# Mutating a nanobody against a DUF2203 protein

The target is a DUF2203 domain-containing protein from Chloroflexota, possibly just one domain of it. Its binding site is mostly helical, with a short strand and loops alongside.

Target: MQARYYTVEEANALLPSLRSVVKELLEARQRIVDAQPELWPTLEKAVGNGGSRKAGAVLADFEKIQRAVKAIEGLGLQLKDINTGLIDFLSERDGREVYLCWRFDEPRVAHWHDLDAGFAGRQPL

Starting nanobody: QLQLVESGGGLVQAGGSMRLSCAASRNFNYMVMGWHRQAPGKQRELVAKILFDKTYYADSVKGRFTISRDNTKNTVYLQMNSLKVEDTAVYYCAAFDFRDFEEYWGQGTQVTVSS

A model of the two together, with the target as the first chain:
Amino acid sequence: MQARYYTVEEANALLPSLRSVVKELLEARQRIVDAQPELWPTLEKAVGNGGSRKAGAVLADFEKIQRAVKAIEGLGLQLKDINTGLIDFLSERDGREVYLCWRFDEPRVAHWHDLDAGFAGRQPL
Amino acid sequence: QLQLVESGGGLVQAGGSMRLSCAASRNFNYMVMGWHRQAPGKQRELVAKILFDKTYYADSVKGRFTISRDNTKNTVYLQMNSLKVEDTAVYYCAAFDFRDFEEYWGQGTQVTVSS
């Protein structure tokens, strides 16, 4: 399958809609974290008819995360860390492949890193 | 399908430390990841699990073992400190994917704690 490349301008133009998707994802994540965490093992085997209202609400939040991840992947992007909302965009810099790197708490796509460097090795554009 | 490969097991003296790693073949950001163990003649038991940044531990390992994850490397870790002979077991990495309600298991890595 063909990789989807983004310029810095394309990545920043996408950001308003991407931010909305990632916000919903992070909110759903937080609701699951705040719910009774000991229910999570029983959710591994729950199919449909959960016996409690709280279990049903947690499953709905998992479904929201699933939809958000699907949307992100459908744009050709990588969700690198759900805990922080870290997104990588495949891009090109000086004739080589790199990732443009954006974290949800950042106002713009303003960093890049080599494919193997990760967030810790990111540099300003 | 998700593949899980454990590493880092081996022989260690009681009181020692060991770190297990579990490499996943694809992104597991939204999965429940965990470590289970099976000692000879015993049933497999939960050791630790992690969902997002929240962790849970069996009482027998609480305070000695730490589960962590690096989502950017698709890797889950189990840091085992203050090891006891009774920690001897095969340790399995496990994942639960809430999108399809599938369980995935690694092949296991042997941890042997000698006195």

All structures and outcomes here are computed, and none is confirmed by experiment. Numbering is sequential along each chain, and residues are the binder's unless called the target's. Each candidate is made from, and compared with, the best design so far: the incumbent.

## Val32 to Leu

Val32, in CDR1, has no steady target contact. Is Leu's predicted effect on affinity positive, negative, or null?

Null. Leu reaches target Trp40 and Leu43, but to no evident benefit, so the starting design stays.

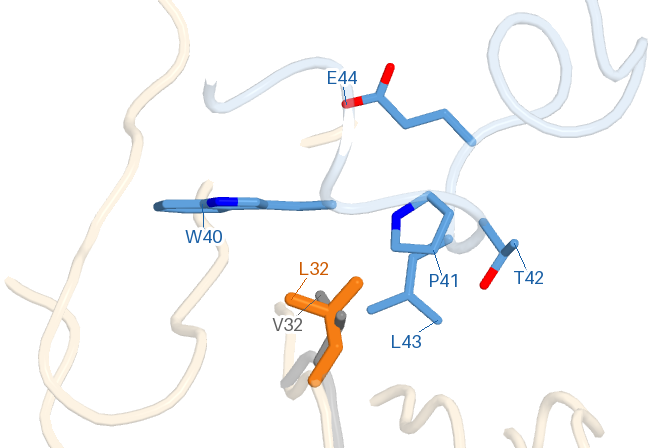
Val32 to Leu near target Trp40 and Leu43, with the old side chain gray, the new orange and target residues blue. Dashes in these pictures mark polar contacts in a single prediction; the text follows the consensus of the predictions, so the two can differ.

## Asn29 to Asp

Asn29, in CDR1, grazes target Lys80 and Ile82. Does Asp reduce predicted affinity?

No, affinity seems steady, and the incumbent stays. Asp grazes the same residues, perhaps too loosely for its charge to matter.

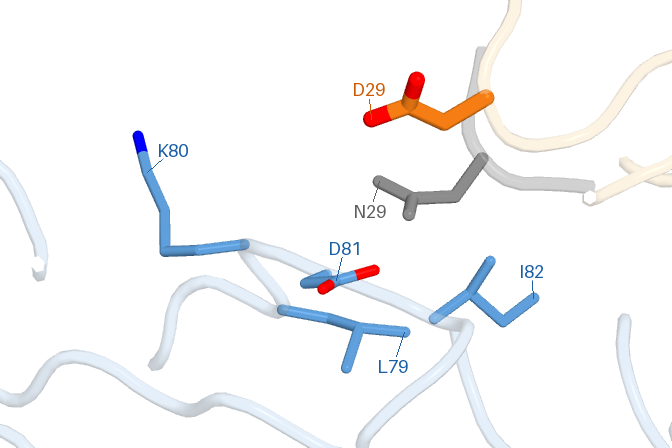
Asn29 to Asp near target Lys80 and Ile82.

## Arg99 to Ser

Arg99, in CDR3, just brushes target Gln66. Can the Ser variant out-bind the incumbent in the prediction?

Yes, it can, and it becomes the incumbent. Ser hydrogen-bonds to target Gln66. The pose shifts, bringing Tyr30 against target Ile65 and Gln66 while Tyr56 leaves target Pro37. A smaller side chain may permit a closer approach.

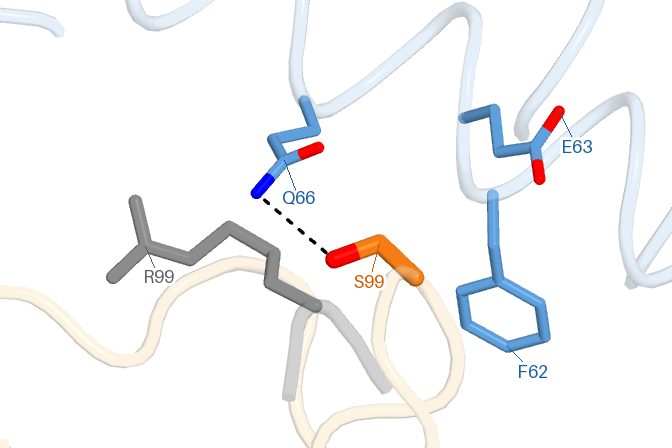
Arg99 to Ser near target Phe62 and Gln66.

## Phe52 to Gln

Phe52, in CDR2, nestles among target Arg29, Ile32, Val33, Ile65 and Ile82. Is the target expected to be bound less tightly with Gln here?

Yes, far less tightly. No reliable pose emerges; a polar amide probably cannot replace the ring in this largely hydrophobic pocket.

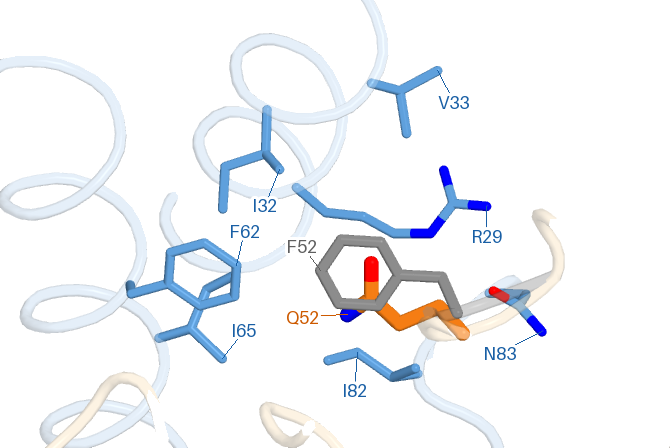
Phe52 to Gln, laid onto the earlier pose, near target Val33, Ile65 and Ile82.

## Met31 to Asp, Val32 to Leu, Lys54 to Gln

Met31 lacks steady contact, Val32 skims target Glu44, and Lys54 in CDR2 rests on target Val33. Do these mutations favour or disfavour modelled binding?

They favour it greatly, and all are carried forward. Asp31 remains unengaged, Leu32 meets target Trp40, and Gln54 spans target Val33, Leu39 and Trp40. Tyr30 and Phe52 gain target Phe62, although Ser99 loses its hydrogen bond. Fuller packing around the target's aromatic rings may explain the gain, but no single mutation can be credited.

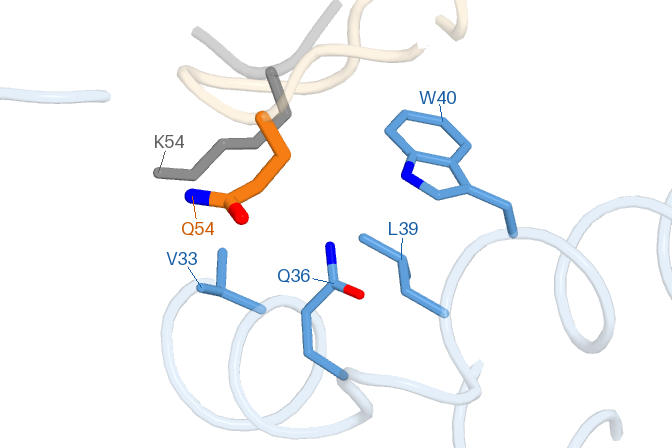
Lys54 to Gln near target Val33, Leu39 and Trp40.

## Asn29 to Ile, Ile50 to Tyr, Asp53 to Thr

Asn29 now hydrogen-bonds to the target backbone at Leu79 and Ile82. In CDR2, Ile50 brushes target Trp40 and Asp53 forms a salt bridge with target Arg29. Is the computed effect on affinity positive, negative, or null?

Negative. In a shifted pose, Ile29 keeps some packing, Tyr50 stays peripheral, and Thr53 hydrogen-bonds to target Arg29. Losing Asn29's bonds to the backbone is one plausible cost.

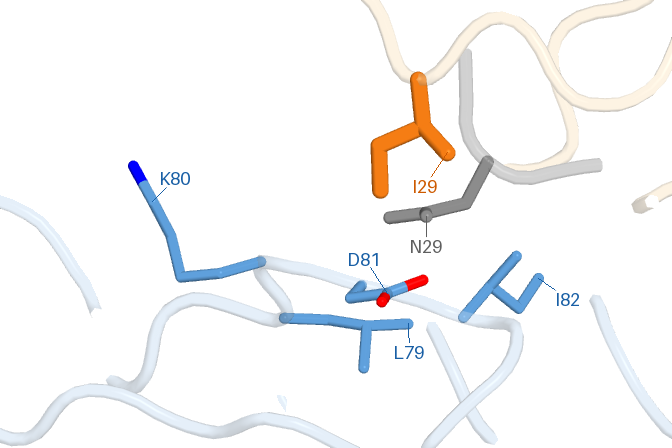
Asn29 to Ile near target Leu79 and Ile82.

## Asn29 to Tyr, Tyr56 to Pro, Ser99 to Ile

Asn29 holds the target backbone, Tyr56 in CDR2 leans on target Trp40, and Ser99 grazes target Gln66. Do these mutations reduce predicted affinity?

Yes, affinity seems to decrease. The pose moves, Tyr29 keeps the hydrogen bond to target Leu79 but not Ile82, and Pro56 loses contact. These losses may outweigh Ile99's new packing against target Phe62, Glu63 and Gln66.

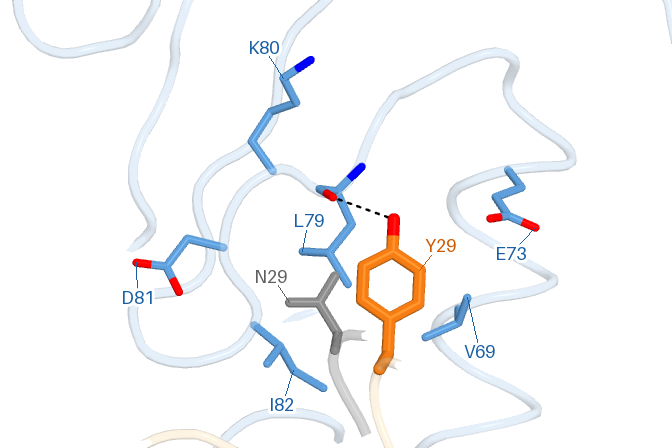
Asn29 to Tyr near target Val69, Leu79 and Ile82.

## Lys49 to Asn, Leu51 to Val, Thr55 to Ile

In CDR2, Lys49 lies against target Trp40 and forms a salt bridge with target Glu44. Leu51 touches target Trp40, Leu43 and Phe62, while Thr55 skims target Trp40. Is this candidate predicted to out-bind the incumbent?

No, it falls short. The binder shifts, Asn49 trades the salt bridge for a hydrogen bond to target Gln36, Val51 retains only target Phe62, and Ile55 is unengaged. Shorter side chains at 49 and 51 probably cover this patch less well.

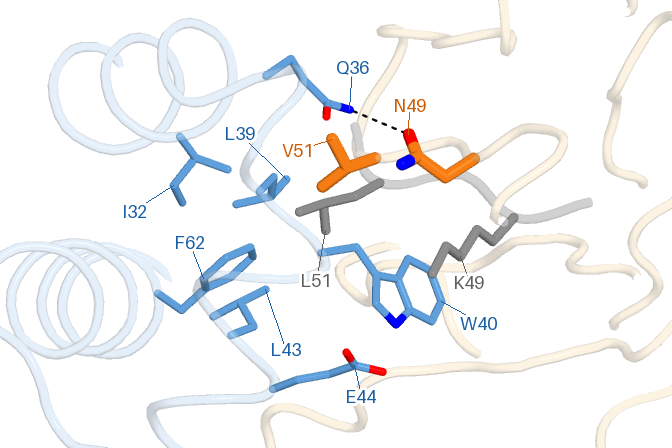
Leu51 to Val and Lys49 to Asn near target Trp40, Glu44 and Phe62.

## Leu51 to Asp, Tyr56 to Trp, Phe98 to Tyr

Leu51 and Tyr56 both touch target Trp40, and Phe98 in CDR3 sits among target Leu43, Val47, Leu59 and Phe62. Will the modelled target be bound less tightly?

Yes, far less tightly, and no dependable pose remains. Placing Asp's charge on a hydrophobic surface is a likely cause, though either enlarged aromatic could contribute.

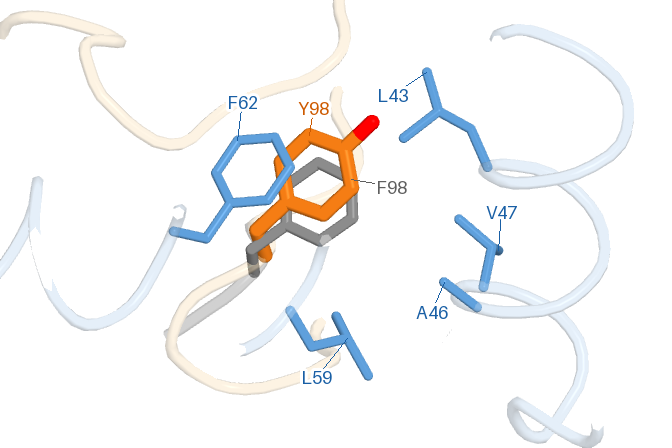
Phe98 to Tyr, laid onto the earlier pose, near target Leu43, Leu59 and Phe62.

## Asn27 to Arg, Asn29 to Val, Leu32 to Tyr

Both CDR1 asparagines hydrogen-bond to the target backbone, and Leu32 rests on target Trp40. Do these mutations favour or disfavour predicted binding?

They strongly disfavour it. Arg27 forms a salt bridge with target Glu73 and Tyr32 keeps target Trp40, but Val29 merely brushes target Ile82, and framework Asn71 releases target Asp81. The new charge pair apparently cannot replace the hold on the strand.

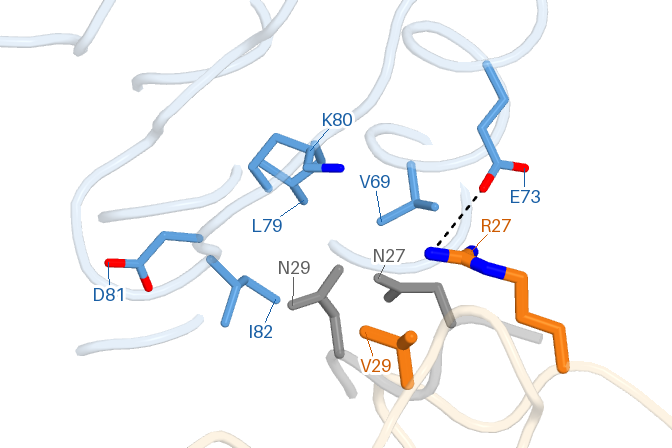
Asn29 to Val and Asn27 to Arg near target Glu73, Leu79 and Ile82.

## Tyr30 to Phe, Phe52 to Leu, Phe96 to Trp

Tyr30, in CDR1, lies along target Phe62, Ile65, Gln66 and Val69. Phe52 fills its pocket, and Phe96 in CDR3 touches target Val47. Is the expected effect on affinity positive, negative, or null?

Strongly negative. Without a trustworthy pose, contacts cannot show why, though reshaping these aromatics together may spoil the fit.

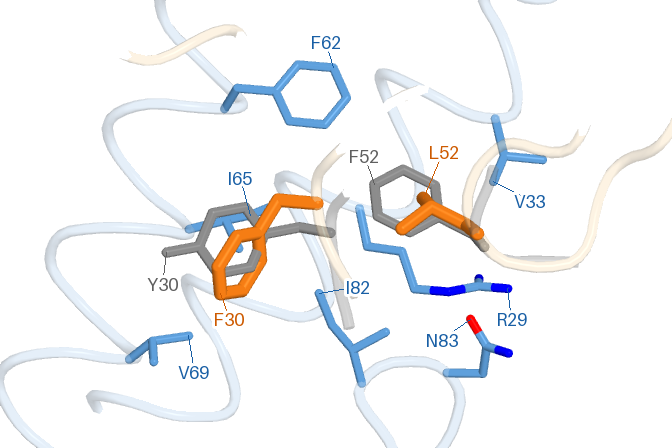
Phe52 to Leu and Tyr30 to Phe near target Phe62, Ile65 and Ile82.

## Tyr30 to Ile

Tyr30 covers the target helix from Phe62 to Val69. Does Ile here reduce computed affinity?

Yes, affinity seems to decrease. Ile keeps only target Ile65, and Asn27 and Asn29 lose contacts with target Leu79. A short, branched side chain probably cannot span this surface.

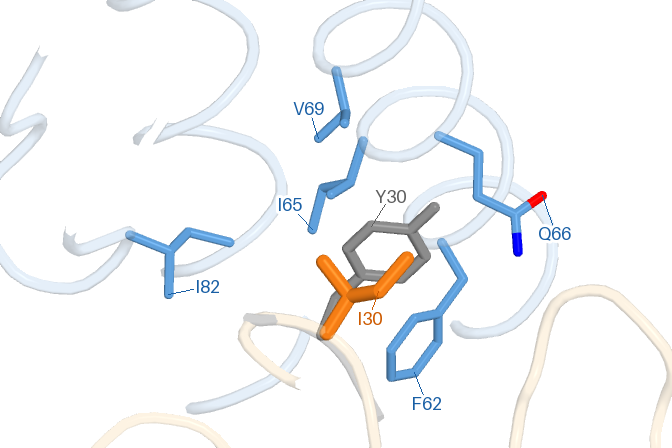
Tyr30 to Ile near target Phe62, Ile65 and Val69.

## Asp53 to Leu, Thr55 to Val, Ser99 to Asp

Asp53 pairs with target Arg29 and, through its backbone, bonds to target Asn83. Thr55 and Ser99 graze target Trp40 and Gln66, respectively. Can this candidate out-bind the incumbent as modelled?

No, it ties and is not kept. Leu53 rests against target Asn83, Val55 stays marginal, and Asp99 hydrogen-bonds to target Gln66. The salt bridge seems dispensable, or its loss is offset.

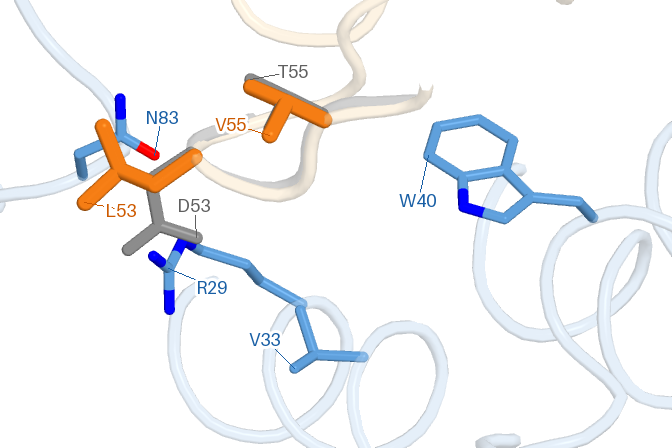
Asp53 to Leu and Thr55 to Val near target Arg29, Trp40 and Asn83.

## Tyr30 to Phe

Tyr30 contacts target Phe62, Ile65, Gln66 and Val69, and Phe removes only its hydroxyl. Is the target predicted to be bound less tightly?

Yes, far less tightly. Phe30 keeps only target Ile65 and Val69, while Phe52 loses target Phe62 and Gln54 loses target Trp40. The hydroxyl may help seat the ring, but contacts do not explain why Phe costs more than Ile.

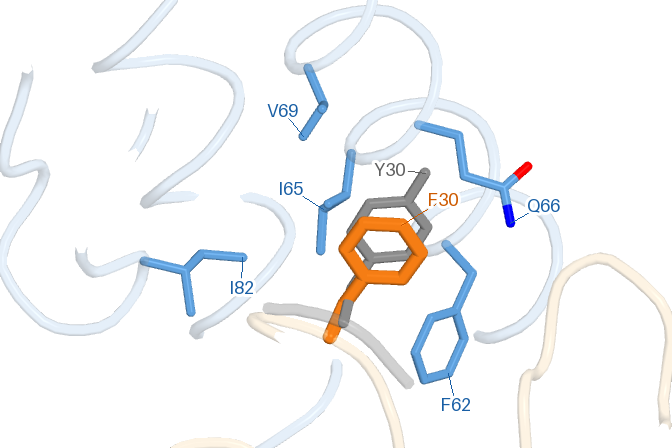
Tyr30 to Phe near target Ile65, Gln66 and Val69.

## Asp97 to Ser, Asp100 to Glu, Glu103 to Tyr

In CDR3, neither aspartate has steady contact, and Glu103 skims target Val47. Do these mutations favour or disfavour computed binding?

They favour it, giving a new incumbent. None of the new residues steadily touches the target. Ser99 settles against target Gln66, while Asn27 and Phe101 lose contacts. The contacts leave the gain unexplained; reduced negative charge or altered loop shape might contribute.

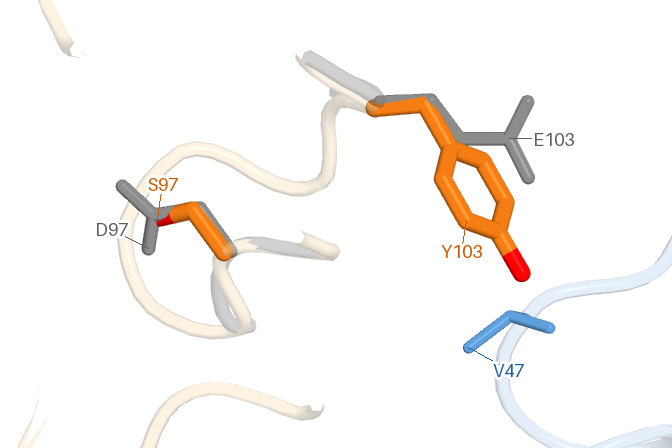
Glu103 to Tyr and Asp97 to Ser, shown with target Val47.

## Tyr30 to Gly, Met33 to Ala, Ser99 to Arg

Tyr30 spans its target helix, Met33 in CDR1 lacks steady contact, and Ser99 touches target Gln66. Is the predicted effect on affinity positive, negative, or null?

Negative. The pose shifts, Gly30 only grazes target Ile82, Ala33 stays unengaged, and Asn29 swaps its backbone partners for target Lys80. Arg99 gains a salt bridge with target Glu73, probably too little to repay the missing ring.

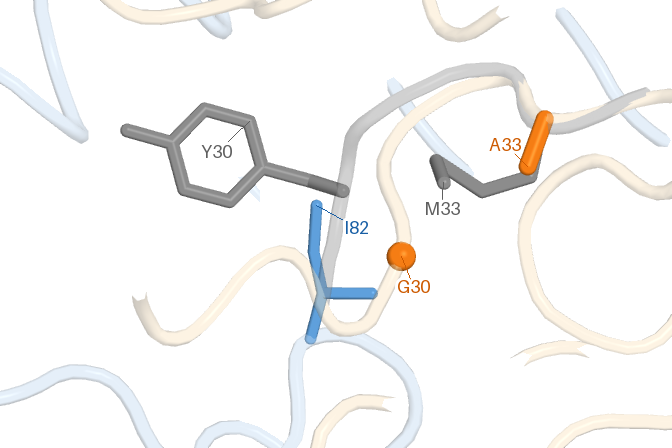
Tyr30 to Gly and Met33 to Ala, shown with target Ile82 and the old binder laid onto the new pose.

## What this target wants

The best design carries Met31 to Asp, Val32 to Leu, Lys54 to Gln, Asp97 to Ser, Arg99 to Ser, Asp100 to Glu and Glu103 to Tyr. Its interface is confidently modelled, and its predicted binding is far better than the start's.

Final nanobody: QLQLVESGGGLVQAGGSMRLSCAASRNFNYDLMGWHRQAPGKQRELVAKILFDQTYYADSVKGRFTISRDNTKNTVYLQMNSLKVEDTAVYYCAAFSFSEFEYYWGQGTQVTVSS

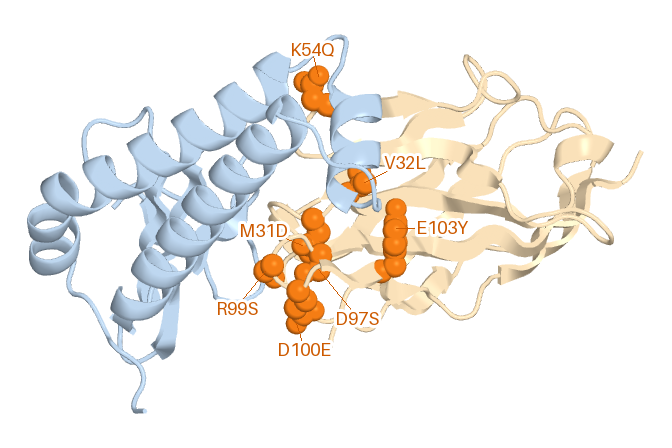
The final complex, with the target pale blue, the binder pale orange and mutated side chains as orange spheres.

The predictions most clearly favour Tyr30 along the target helix bearing Ile65 and Phe52 in the neighbouring hydrophobic pocket. They also prefer small Ser to Arg at position 99.

Combined mutations suggest, less certainly, keeping Asn29's amide for the target backbone, hydrophobic Leu51 and Phe98 against target Phe62, and Leu32, Lys49, Gln54 and Tyr56 around target Trp40.

The predictions argue against putting polar groups into the hydrophobic patches, trimming Tyr30 even by its hydroxyl, or giving up packing and backbone hydrogen bonds for a salt bridge with target Glu73.